Student: The target is a bacterial CRM domain-containing protein, with this sequence: MSDALTSAQTRKLKAIAQRLDASIKIGKNGLTDGFLKEVDDALKRDELVKVRFVEFKEEKKELAPKIAEQTQSHLVTRVGHVAVYYREKPDPAKRNIKE

The starting design is a 93-residue minibinder: DSKQVADKNIIDDGKEYRVEVFQFPQKDGSVKFLILVGLIEDGKYKVFPLLLVLAKNKKKAEEFLKLTRKLANQEISLEEFKKISEKNFEILN

Predicted complex (target, then binder):
Amino acid sequence: MSDALTSAQTRKLKAIAQRLDASIKIGKNGLTDGFLKEVDDALKRDELVKVRFVEFKEEKKELAPKIAEQTQSHLVTRVGHVAVYYREKPDPAKRNIKE
Amino acid sequence: DSKQVADKNIIDDGKEYRVEVFQFPQKDGSVKFLILVGLIEDGKYKVFPLLLVLAKNKKKAEEFLKLTRKLANQEISLEEFKKISEKNFEILN
Repeated sequence: MSDALTSAQTRKLKAIAQRLDASIKIGKNGLTDGFLKEVDDALKRDELVKVRFVEFKEEKKELAPKIAEQTQSHLVTRVGHVAVYYREKPDPAKRNIKE
Repeated sequence: DSKQVADKNIIDDGKEYRVEVFQFPQKDGSVKFLILVGLIEDGKYKVFPLLLVLAKNKKKAEEFLKLTRKLANQEISLEEFKKISEKNFEILN
């Protein structure tokens, strides 16, 4: 996993995330293999993904960092019941989100 | 806000797990508990599906904390912990 995000990177990622309509929902079964694979696949494809807590709304502060850990991504922000995750592609030439 | 009331590695059926328990007191006097169990294998940690338990009052919450300590002390297995939790407490998930 890359180093911590700078303030400038975080602001840029938040702005991009506001325009994302799609989200991956975490349901009653929590951090299942299927859920984590879905998040990982979205990060590989798009580098930035929204996760919506349709369940575990009160517990999201504890669960959101676990998702980042299990997908080797950065937790960019939590707003309401949504957490945003970022993981840059390994090959700089293929990255969707440029510095 | 939550309070972490357990964070312990245990051995269950020859495998190592990390067990974390958080409590969330509710305005009505009940206490909600979040139980995270993760398998530790080859230095990797994988969180399993969670258990969300409601203790309707302080006395039931104390009973659940005793059950949690039995698991942490390996007096009961993960399977026994789950069965006892499901039989004696409301499961929210």

What is the site like?

Tutor: The binder's strands meet target helices and loops, where hydrophobic L31, F56 and L63 lie among acidic D33, E58, E59, E62 and E69, basic K66 and polar Q70. Every structure and binding outcome here is computed rather than measured.

Student: What does the binder swap P49->M do?

Tutor: Predicted binding is improved, and this mutant becomes the running best. On strand 4, proline only grazes target N29 and T32, and methionine has no steady partner, so these contacts don't explain the gain. Perhaps the strand is better off without proline.

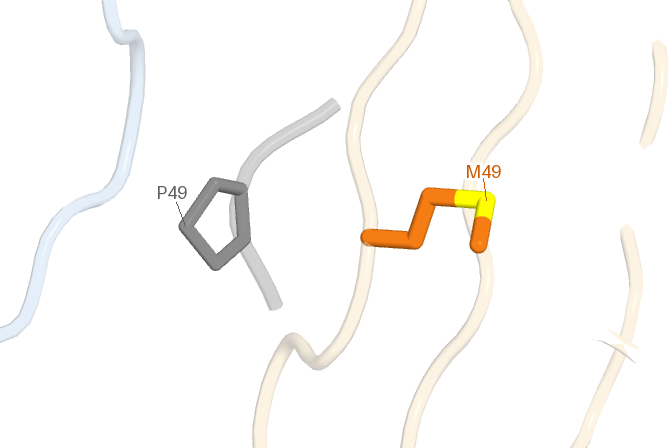
P49->M, with the old binder laid onto the new pose, the old side chain gray and the new orange; target residues, elsewhere blue, are too distant to draw. Each close-up shows one of several predicted models, with close polar atoms joined by dashes; only those that persist from model to model count as bonds in the text.

Student: What about F22->L with L50->V?

Tutor: The modelled interaction gets much weaker. Position 22 on strand 2 still touches target E62, while position 50 on strand 4 keeps target F56 but loses L63. Valine may be too short, though neither swap is isolated.

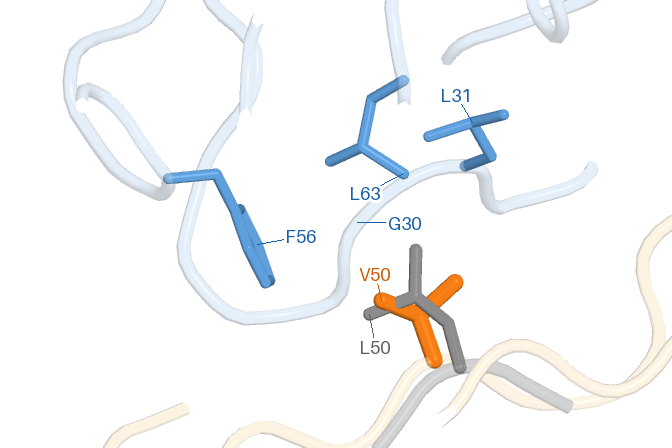
L50->V beside target G30, L31, F56 and L63.

Student: And E20->R with K32->L?

Tutor: Predicted affinity is far lower. Binder E20 on strand 2 loses its salt bridge to target K66, and K32 on strand 3 loses those to target E58 and E59. The pose changes, with arginine pairing with target E59 and leucine meeting L31, suggesting that the original charges help position the binder.

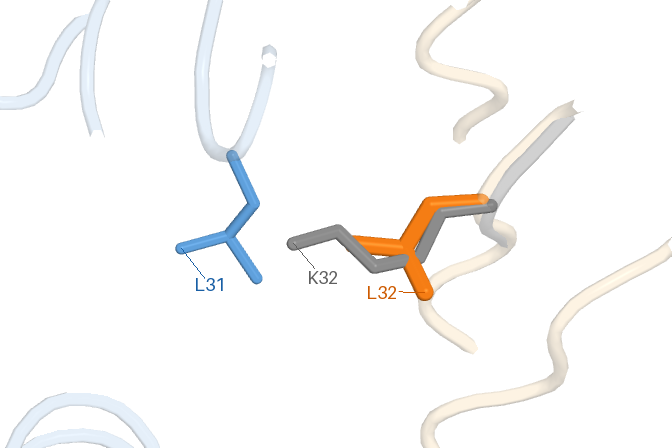
K32->L near target L31, with the old binder laid onto the new pose.

Student: How does L36->M with V47->S fare?

Tutor: It is far inferior by the score. Methionine on strand 3 preserves the contacts with target L63 and K66, but serine on strand 4 gives up valine's contacts with target L31 and Q70, merely brushing D33. Losing that nonpolar side chain is a plausible cause.

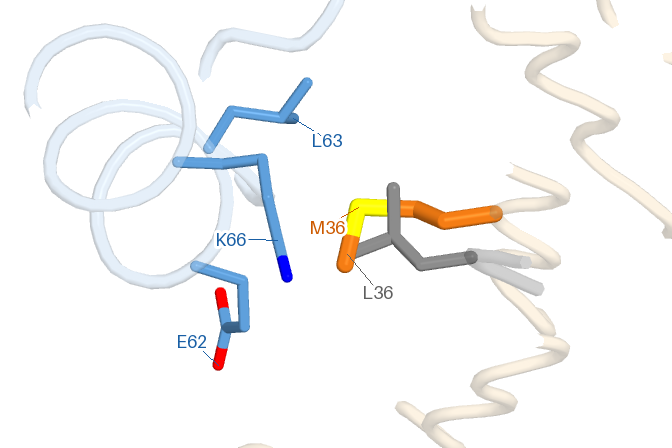
L36->M beside target E62, L63 and K66.

Student: What happens with Y45->L and L52->N?

Tutor: Predicted binding is sharply reduced. Both sit on strand 4. Position 45 trades packing against target K66, E69 and Q70 for a backbone hydrogen bond to Q70. Asparagine still touches target F56 and hydrogen-bonds to E59, but may cover them less well than leucine.

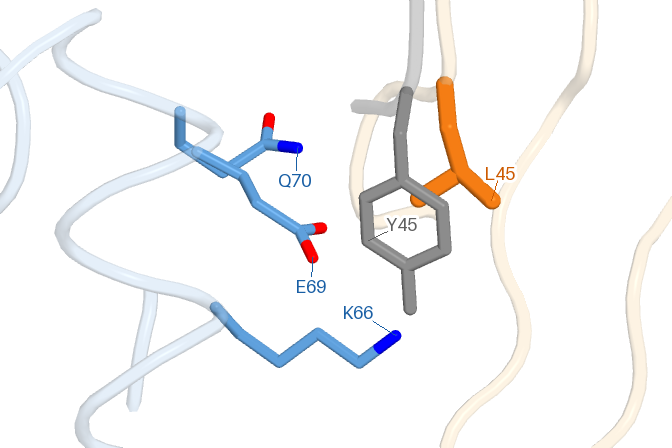
Y45->L beside target K66, E69 and Q70.

Student: And K32->N with L36->W?

Tutor: This mutant is predicted to diminish binding greatly. No reliable pose emerges, so its contacts are unknown. Asparagine lacks the charge that pairs with target E58 and E59, and tryptophan might crowd target L63 and K66.

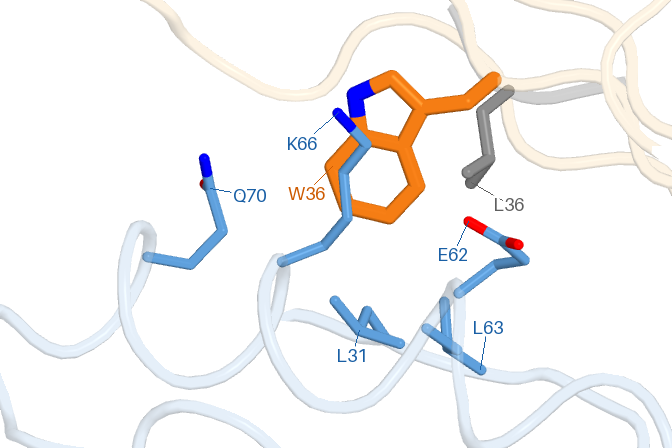
L36->W with target L31, E62, L63, K66 and Q70.

Student: What of E20->Q with F24->M?

Tutor: Predicted affinity is much lower. Neutral glutamine hardly reaches target K66, and the salt bridge disappears. On strand 2, the ring of F24 spans target E58, E59 and E62, whereas methionine meets only E59. Either loss could matter.

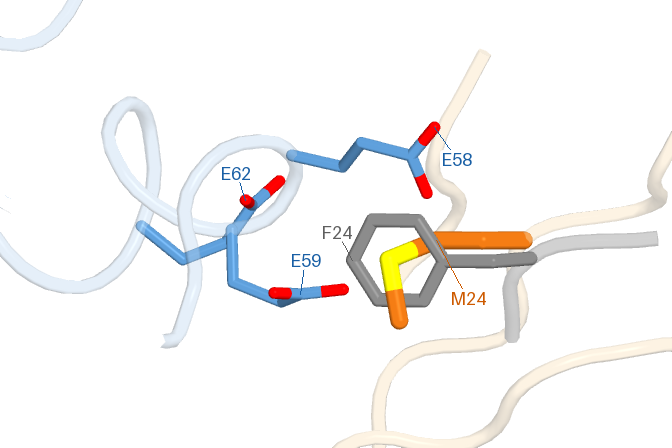
F24->M beside target E58, E59 and E62.

Student: How about E20->D with L52->F?

Tutor: The modelled interaction gets far weaker, and the binder cannot be placed with confidence. Aspartate keeps the charge but may fall short of target K66, while phenylalanine may be too bulky against target F56 and E59.

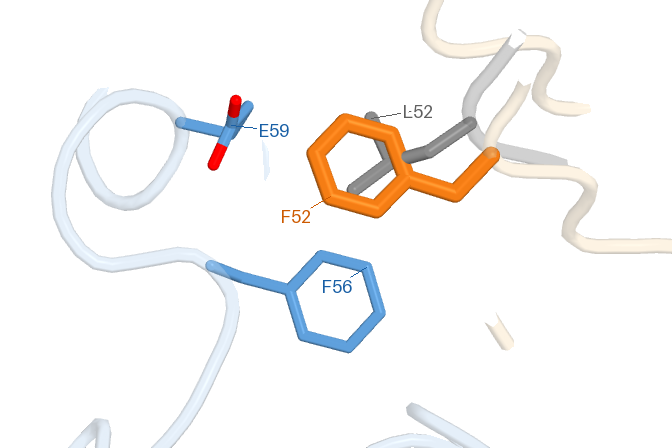
L52->F with target F56 and E59.

Student: What does K46->P do?

Tutor: Predicted binding is reduced. This strand 4 lysine forms a salt bridge with target D33, whereas proline only skims target Q70. Binder L50 also loses target L63, so proline may distort the strand besides removing a charge.

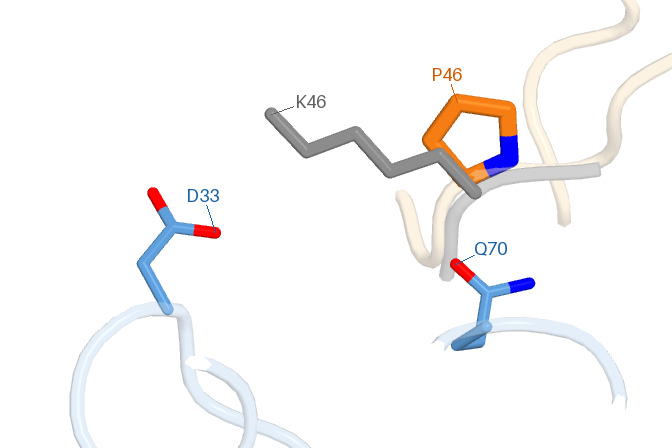
K46->P with target D33 and Q70.

Student: And F24->Y with L36->D?

Tutor: The mutant is inferior by the score. Tyrosine keeps the ring's contacts and adds a hydrogen bond to target E62. Aspartate gains a salt bridge to target K66 but loses leucine's contact with L63. Placing a charge near that hydrophobic residue may cost more than the new bonds repay.

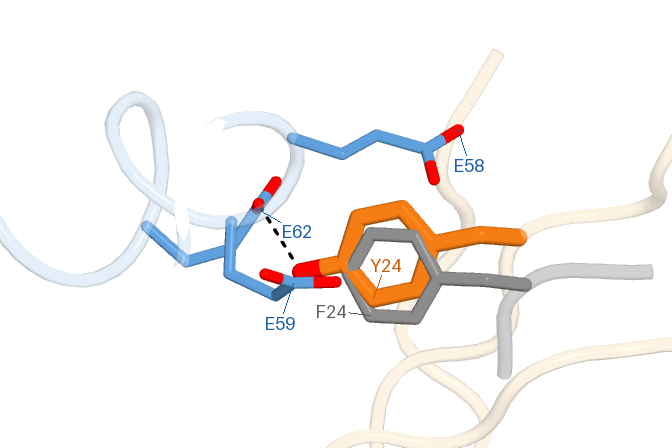
F24->Y beside target E58, E59 and E62.

Student: What about K32->Y with V47->N?

Tutor: Predicted binding is greatly reduced, with no dependable pose. Tyrosine cannot replace lysine's salt bridges to target E58 and E59, and polar asparagine probably suits target L31 less well than valine does.

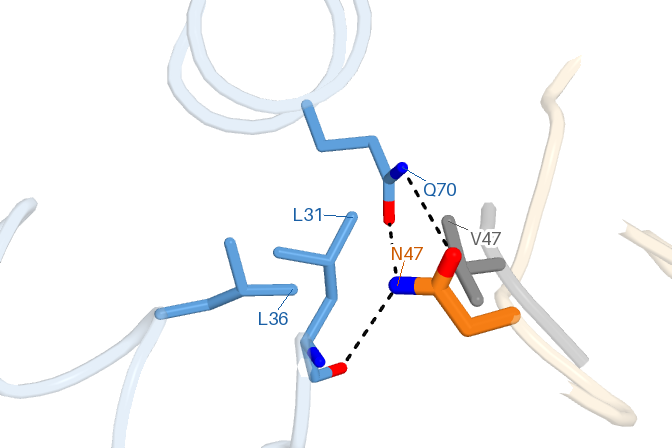
V47->N with the target's L31, L36 and Q70.

Student: How does F24->Y with Y45->V fare?

Tutor: The modelled interaction gets stronger, and both swaps join the running best. Tyrosine again adds a hydrogen bond to target E62. Position 45 exchanges its packing against target K66, E69 and Q70 for a backbone hydrogen bond to Q70, so a ring there appears dispensable. Neither swap earns sole credit, but L36->D now looks the likelier liability in the earlier pairing.

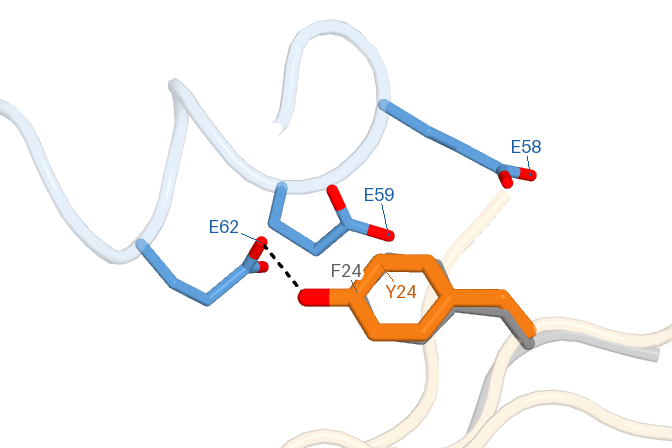
F24->Y with target E58, E59 and E62.

Student: And L50->M?

Tutor: Predicted binding is essentially unchanged, so the running best keeps leucine. Methionine retains target L31, F56 and L63 and also reaches G30, without evident benefit.

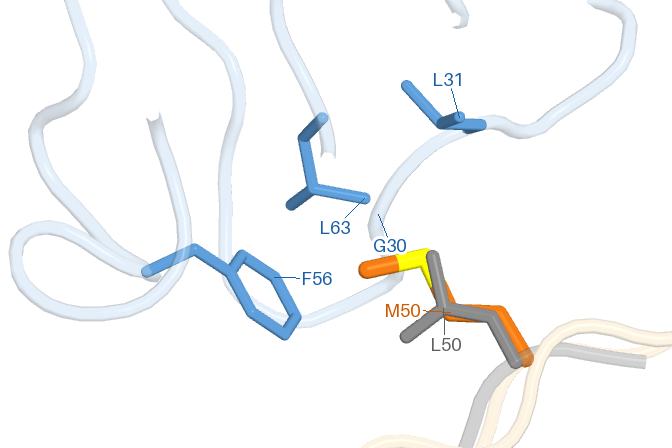
L50->M beside target G30, L31, F56 and L63.

Student: What happens with L34->E and L50->Y?

Tutor: Predicted affinity is far lower, and the pose is uncertain. Binder L34 on strand 3 lies against target E59 and L63, where glutamate would plausibly meet repulsion and lose its surrounding water. Tyrosine may also overfill the space by target L31, F56 and L63.

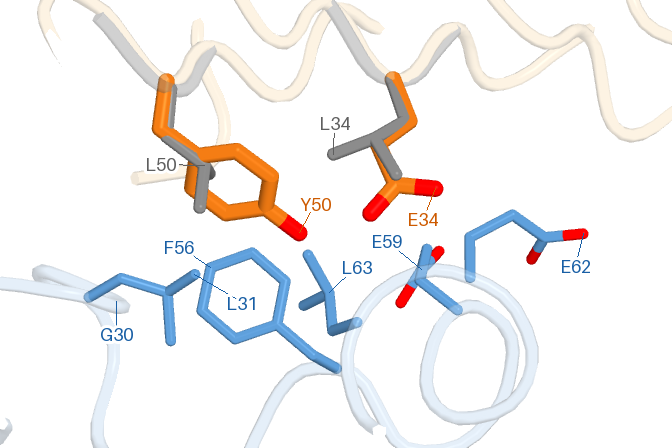
L34->E and L50->Y laid onto the earlier design's pose, with target G30, L31, F56, E59, E62 and L63.

Student: What about L34->V with L36->F?

Tutor: The pair is predicted to diminish binding substantially. Valine keeps target E59 but loses L63, while phenylalanine retains target L63 and K66 and adds E62. The shorter side chain may leave a gap, or the larger one may fit awkwardly.

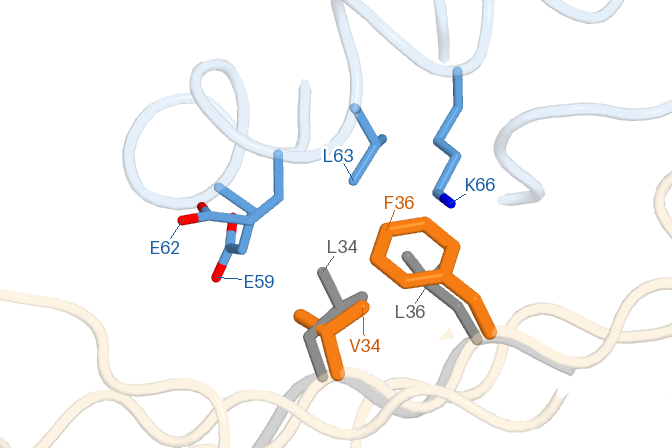
L34->V and L36->F beside target E59, E62, L63 and K66.

Student: And K32->M alone?

Tutor: It is far inferior by the score, and no trustworthy pose remains. Methionine resembles lysine in shape but is uncharged, making this the clearest sign that the salt bridges to target E58 and E59 anchor the binder.

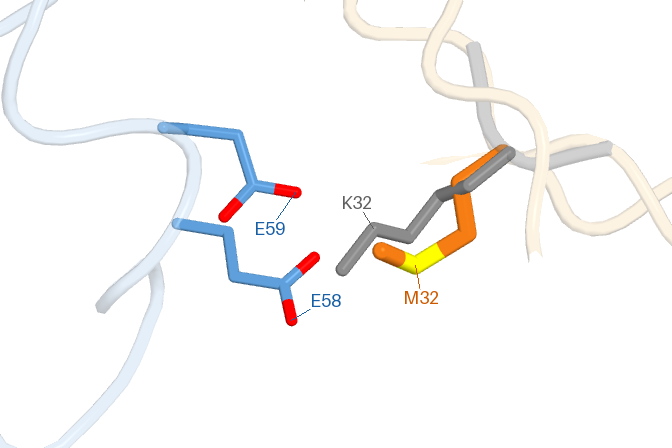
K32->M with target E58 and E59.

Student: What does L34->I do?

Tutor: Predicted affinity is lower. Isoleucine keeps target E59 and L63 and even adds F56, so the contacts don't explain the drop. Branching near the backbone may fit poorly here, which would also apply to valine.

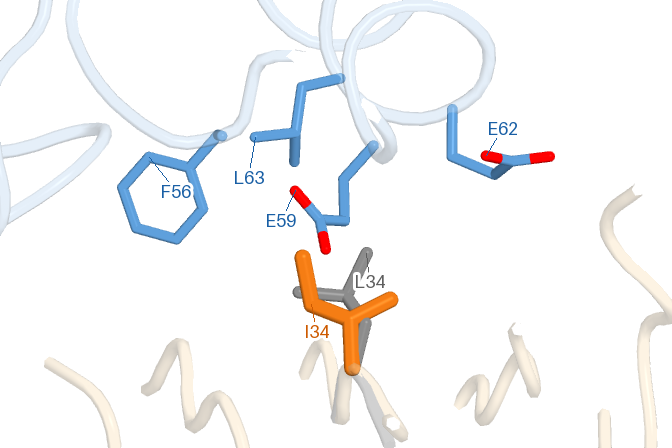
L34->I beside target F56, E59, E62 and L63.

Student: How about K66->E, at the binder's own K66?

Tutor: Predicted binding stays about the same, and the swap is not kept. Neither side chain on helix 1 steadily touches the target, which probably explains why reversing the charge matters little.

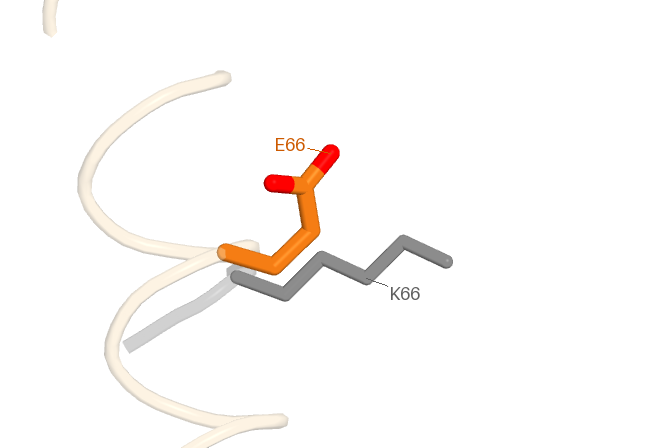
Binder K66->E, with no target residue near enough to draw.

Student: And V47->L with L50->M?

Tutor: This mutant is predicted to boost binding and becomes the running best. Leucine keeps valine's contacts with target L31 and Q70, including the backbone hydrogen bond, and methionine again adds target G30. Since L50->M alone changes little, the gain seems to need V47->L, by itself or together with methionine, perhaps through snugger packing around target L31.

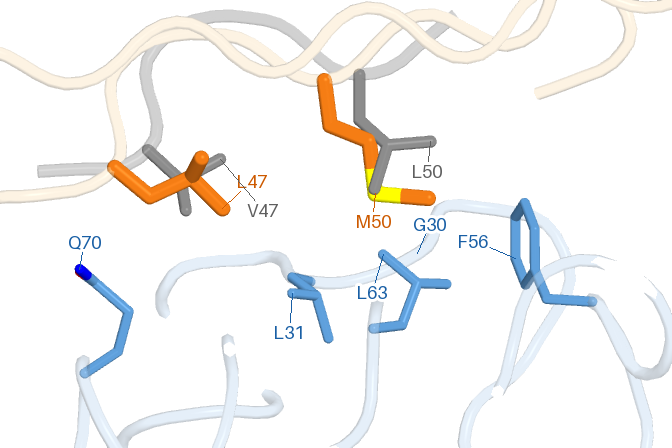
V47->L and L50->M beside target G30, L31, F56, L63 and Q70.

Student: Which design is best overall?

Tutor: That one, carrying F24->Y, Y45->V, V47->L, P49->M and L50->M. Its predicted binding is greatly improved over the start, and its interface is modelled with confidence. Its sequence is: DSKQVADKNIIDDGKEYRVEVFQYPQKDGSVKFLILVGLIEDGKVKLFMMLLVLAKNKKKAEEFLKLTRKLANQEISLEEFKKISEKNFEILN

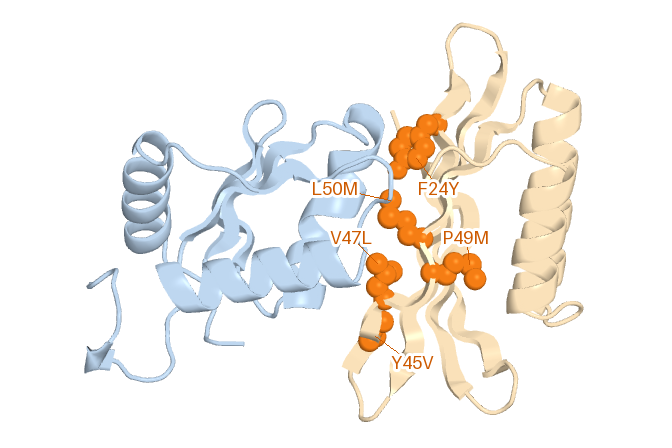
The final complex, with the target pale blue, the binder pale orange and side chains that differ from the start as orange spheres.

Student: So what does this target want from a binder?

Tutor: The predictions favor a nonpolar center bordered by matching charges. Binder L34, L36, L47, M50 and L52 cover target L31, F56 and L63. Binder K32, facing target E58 and E59, is the best-supported charge. K46 facing target D33 and E20 facing target K66 also seem useful, though the evidence is less direct. An aromatic ring suits binder position 24, where tyrosine can hydrogen-bond to target E62, while position 45 can be small.

The predictions disfavor neutralizing binder K32, having proline at 46 or 49, and replacing L34, even with isoleucine. The paired swaps also caution against polar residues or bulky rings in the nonpolar center, and against shortening the side chains that reach target L63.